# A nanobody against a YdhG-like domain

The target was a YdhG-like domain-containing protein from Aliiglaciecola. Its binding site was a largely helical surface, where leucines lay among acidic and amide side chains.

Target sequence: MVFQANPNVIEHIKQCPDIAQEALLCLRELLLNVANNTPEIKHLEETFKWGEPSYITKTGSTLRMDWKPSKPAHISVFVNCQTKLIETFKELYPQELSYVGNREIALPLNKPLPLQVLAHCFELTFKYQKIKHLPLLGC

Starting nanobody, 117 residues: EVQLVESGGGLVQPGGSLRLSCAASGGFLSLITVGWFRQAPGKEREFVAAIDRIYGRTAYADSVKGRFTISADNSKNTAYLQMNSLKPEDTAVYYCAKKNYDGTLDWGQGTLVTVSS

Numbering runs sequentially along each chain, without an antibody scheme. All structures and effects on binding were computed, so they are presumably reasonable guesses rather than measurements.

## CDR1 and the helical face

The first candidate was I32L, in CDR1, where the isoleucine lay against target E29 and L30. This variant was predicted to bind more tightly than the starting nanobody and became the working design. Leucine kept both contacts, but the pose shifted. Binder F28 left target A23 and L113 and gained L25, binder S30 reached target C26, and binder I54 traded target L115 for N33. Moving the side chain's branch point may have let the loop settle differently.

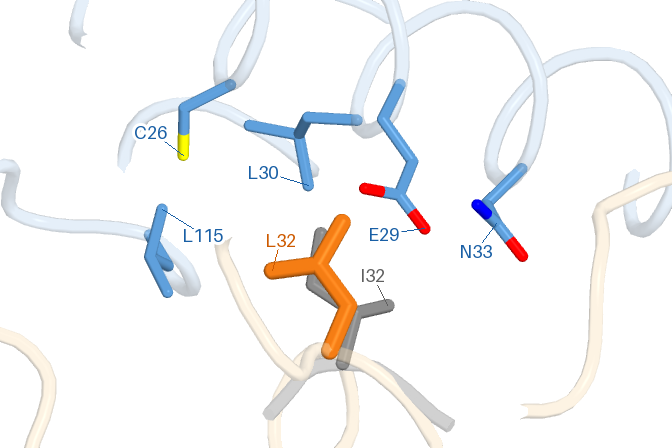
I32L near target E29, L30 and L115, with the old side chain gray, the new one orange and target residues blue. In every panel, a dashed line is a polar contact in that particular model; the text follows the consensus of the predictions, so the two can differ.

Next came F28Y/Y101K. Binder F28 rested on target Q21, E22 and L25, while Y101, in CDR3, touched target F3, L32 and N33 and made a backbone hydrogen bond to N36. Against the working design, the variant was expected to bind far more weakly. No reliable pose emerged. Either the added hydroxyl or the loss of the CDR3 ring could have been responsible.

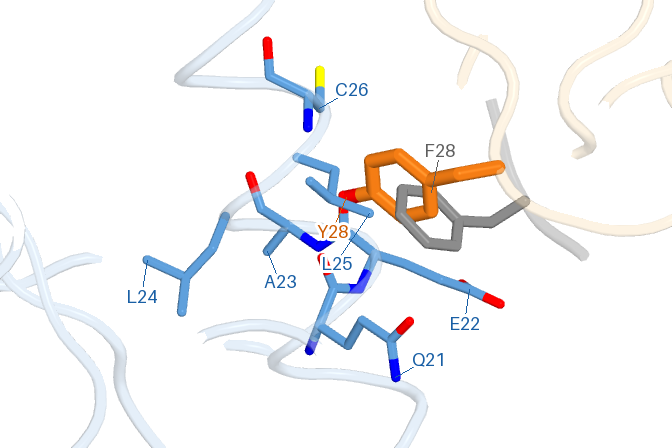
F28Y overlaid on the earlier design's pose, near target Q21, E22 and L25.

S30F enlarged a CDR1 serine that touched only target C26. Predicted binding after S30F was stronger, and the change was kept. The ring spread across target E22, L25, C26 and E29, probably covering nonpolar surface that serine had left exposed, including the carbon stems of the glutamates.

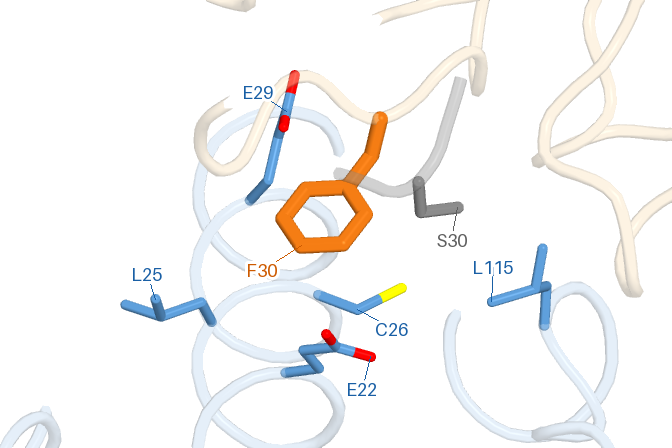
S30F beside target E22, L25, C26 and E29.

T33I replaced a CDR1 threonine that only grazed target N33. This variant was predicted to bind far less tightly than the working design. Isoleucine found no lasting contact, and the pose moved: binder F30 gained target I19, A23 and L113, while binder F28 lost Q21, E22 and L25. The cost seemed indirect, arising from how this particular design docked.

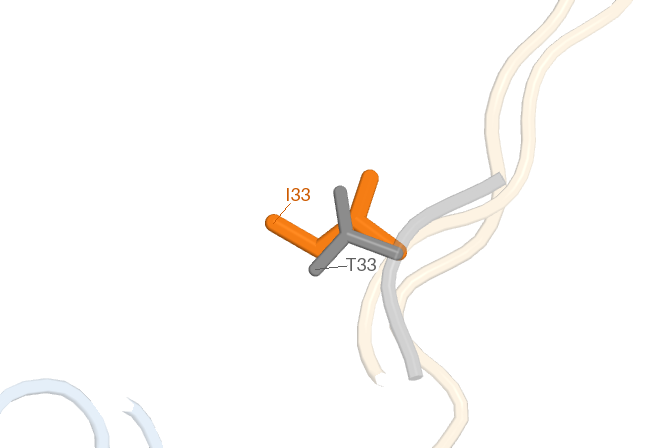
T33I with the old binder overlaid on the new pose and no target residue close enough to draw.

F30R/L32G/Y55W altered the binder's ring on target E22, L25, C26 and E29, its leucine on target E29, and a CDR2 tyrosine on target N37. Set beside the working design, the variant was far weaker in predicted binding. It had no dependable pose. Removing two hydrophobic CDR1 side chains was a plausible cause, although the three changes could not be separated.

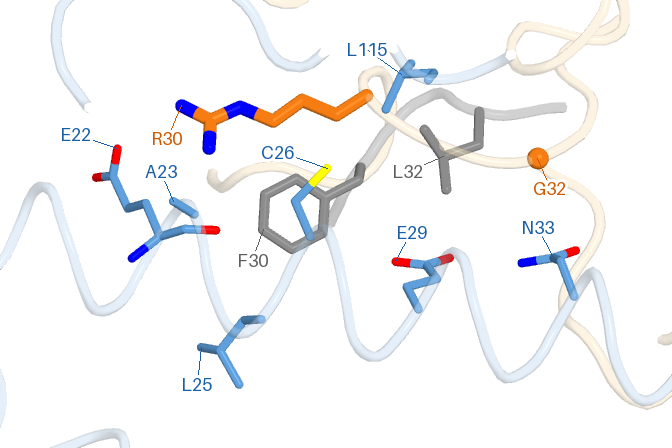
F30R and L32G overlaid on the earlier design's pose, near target E22, L25, C26 and E29.

F28S put a small polar residue in place of the ring on target Q21, E22 and L25. Computed binding after this change was far weaker. The binder could no longer be placed with confidence, suggesting that nonpolar bulk here helped anchor the loop.

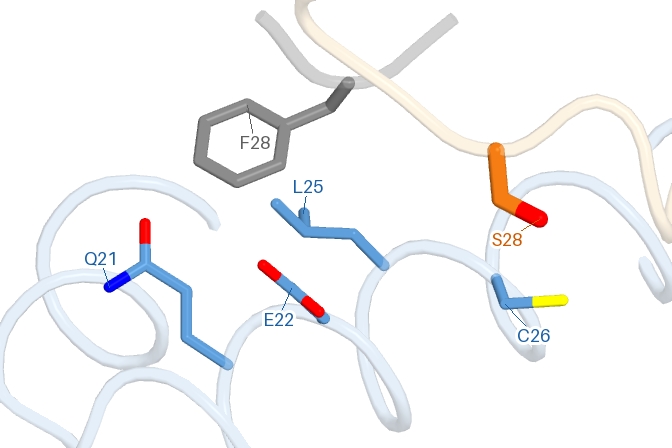
F28S overlaid on the earlier design's pose, near target Q21, E22 and L25.

F28W offered the same three target residues a larger ring. This variant was predicted to bind less tightly than the working design. Tryptophan retained only target E22, perhaps because it was too broad to lie as phenylalanine had.

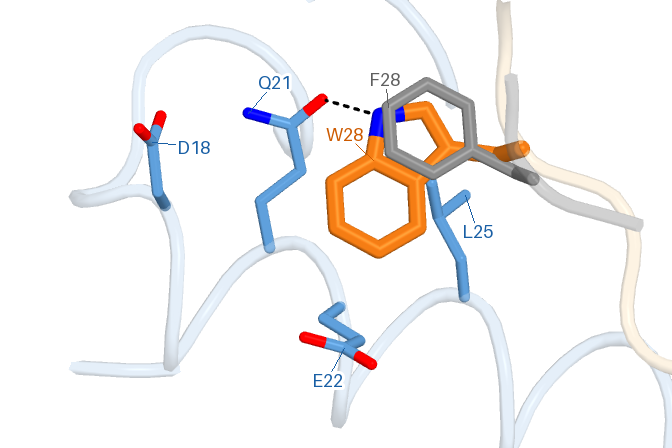
F28W near target D18, Q21, E22 and L25.

F30M/Y55N exchanged the binder's rings on the target E22–E29 stretch and on target N37. Compared with the working design, the variant was expected to bind far more weakly. Methionine held only target C26, asparagine merely brushed Q116, and binder Y101 lost target F3 and N33. Reduced packing probably mattered, but neither change could be blamed alone.

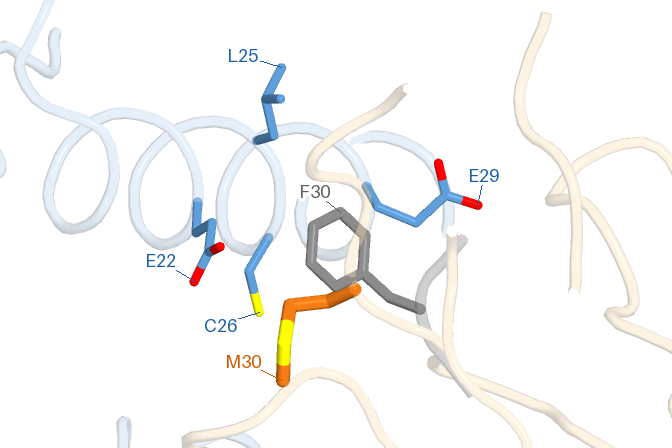
F30M beside target E22, L25, C26 and E29.

F28L placed an aliphatic side chain where the ring met target Q21, E22 and L25. Predicted binding after F28L was about the same, and the working design kept phenylalanine. Leucine touched only target L25, which suggested that suitably sized hydrophobic bulk mattered more than aromaticity.

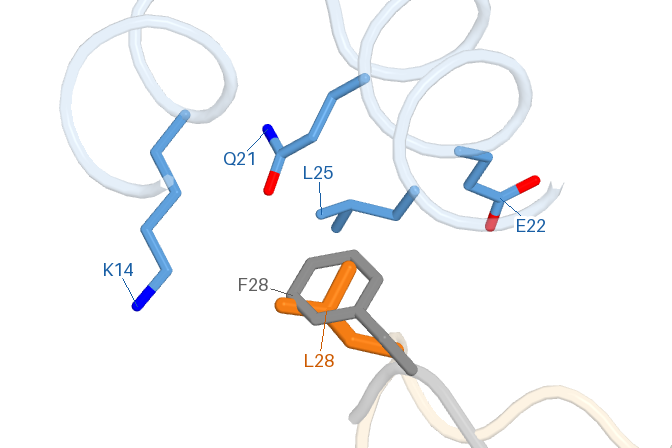
F28L near target Q21, E22 and L25.

## CDR2 and the edge around target Q116

G56A added a methyl group to a CDR2 glycine that skimmed target Q116. This variant was predicted to bind more tightly and became the working design. Alanine still made only slight contact, while binder R53 gained target L115 and binder Y55 lost N37. Since alanine restricts a backbone more than glycine does, it may have steadied the loop.

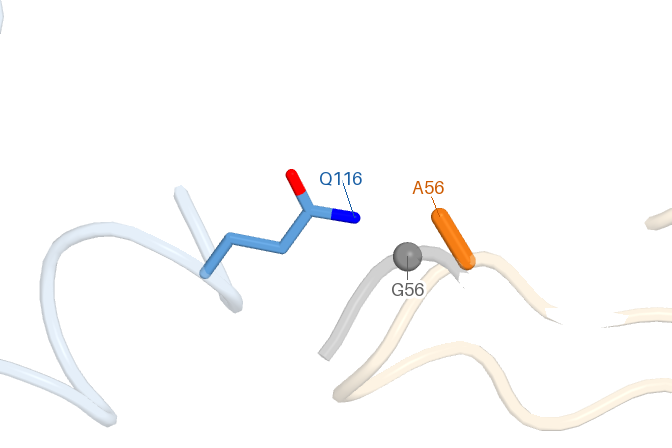
G56A beside target Q116.

The next candidate was T33I/R53Q/T58I. Binder R53 leaned on target L115, and neither threonine had a persistent contact. Against the working design, the variant was expected to bind more tightly, so all three changes were carried forward. Binder Q53 made a backbone hydrogen bond to target Q116, I33 grazed target N33, and I58 had no steady partner. Binder L32 also gained target L115, and Y55 recovered N37. No single change earned the credit, but T33I, costly earlier, was tolerated in this setting.

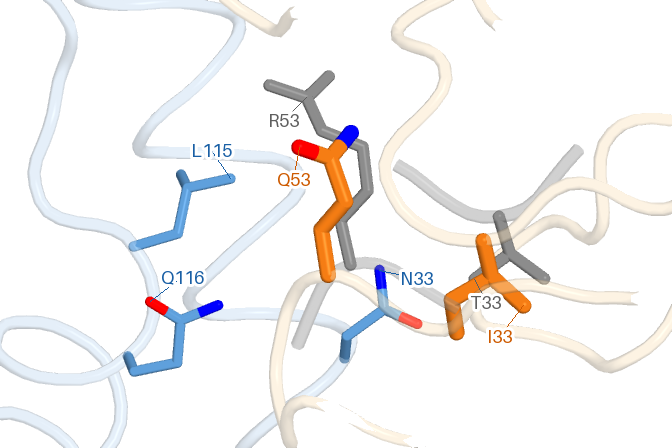
R53Q and T33I with target N33, L115 and Q116.

## The flanks of the interface

F28S was tried in this new background, where the ring touched target Q21 and L25. Predicted binding was again far weaker. Once more there was no trustworthy pose, supporting the idea that this position needed a hydrophobic anchor.

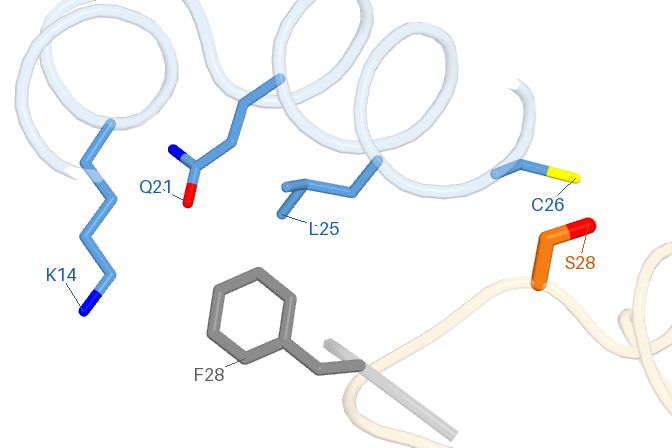
F28S overlaid on the earlier design's pose, near target K14, Q21 and L25.

L29A/D52N changed a CDR1 and a CDR2 residue, neither in steady contact with the target. This variant was predicted to bind more tightly and became the working design. The new residues also lacked stable contacts, but binder F28 moved from target Q21 and L25 to I10. The loops may have adjusted, though the contacts did not clearly explain the gain.

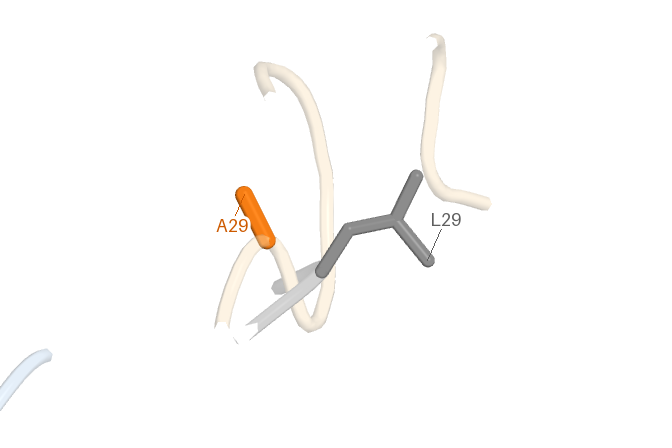
L29A, with no target residue close enough to draw.

I33V/Y101E shortened a binder residue that brushed target N33 and replaced the ring lying on target M1, F3, L32 and N33. Relative to the working design, the variant was expected to bind far more weakly. Valine still brushed target N33, and binder F28 swapped target I10 for L25. Glutamate preserved the backbone hydrogen bond to target N36, but packed only on L32 and sat near the negatively charged E29. Lost packing and repulsion were likely causes, although I33V could have contributed.

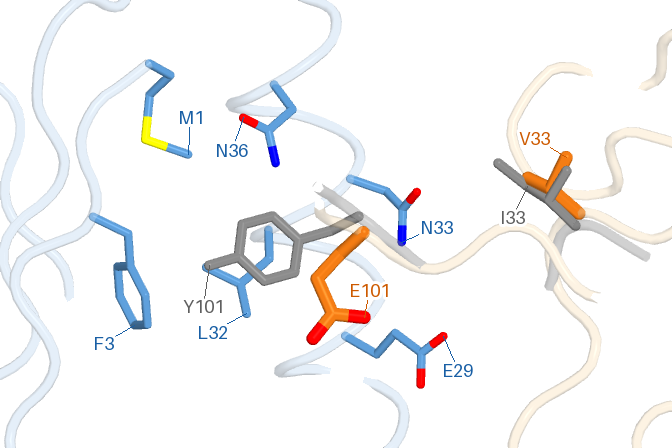
Y101E and I33V among target M1, F3, E29, L32, N33 and N36.

Q53S shortened the CDR2 residue that made a backbone hydrogen bond to target Q116. Computed binding after Q53S was about the same, and glutamine stayed. Serine retained the bond, consistent with an interaction that depended little on the side chain.

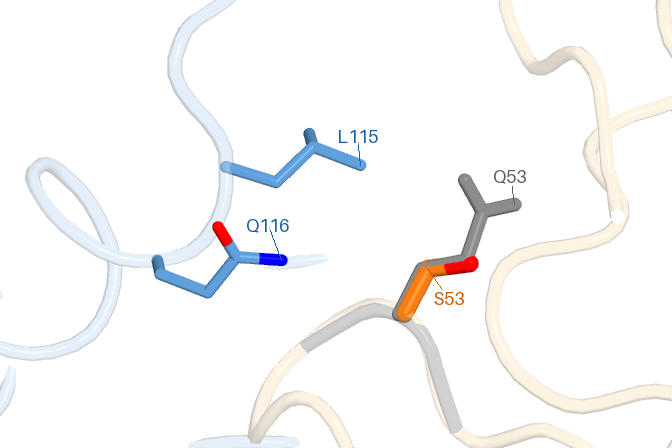
Q53S near target L115 and Q116.

## The whole interface

The best design carried L29A/S30F/I32L/T33I/D52N/R53Q/G56A/T58I. It had a confidently modelled interface and was predicted to bind far more tightly than the starting nanobody.

Final sequence: EVQLVESGGGLVQPGGSLRLSCAASGGFAFLLIVGWFRQAPGKEREFVAAINQIYARIAYADSVKGRFTISADNSKNTAYLQMNSLKPEDTAVYYCAKKNYDGTLDWGQGTLVTVSS

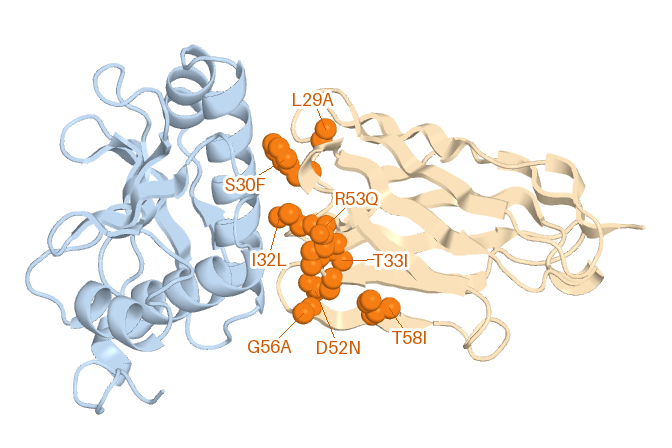
The final complex, with the target pale blue, the binder pale orange and side chains that differ from the start as orange spheres.

The predictions favored hydrophobic CDR1 side chains against this target: phenylalanine at binder position 30 over target E22, L25, C26 and E29, and leucine at 32 against target E29, L30 and L115. Position 28 suited phenylalanine, which ended on target I10, and tolerated leucine when tested.

In CDR2, the favored design placed I54 on target L30 and N33, Y55 on N37, and alanine at 56 beside Q116, while position 53 accepted glutamine or serine. In CDR3, binder K98, never varied, formed a salt bridge with target E29, and Y101 covered target M1, F3, L32 and N33.

The predictions argued against serine or tryptophan at binder position 28, and against T33I without its later context. Less certainly, because these changes came in combinations, they disfavored giving up the rings at 30 and 55 or putting a charge at 101, particularly an acid near target E29.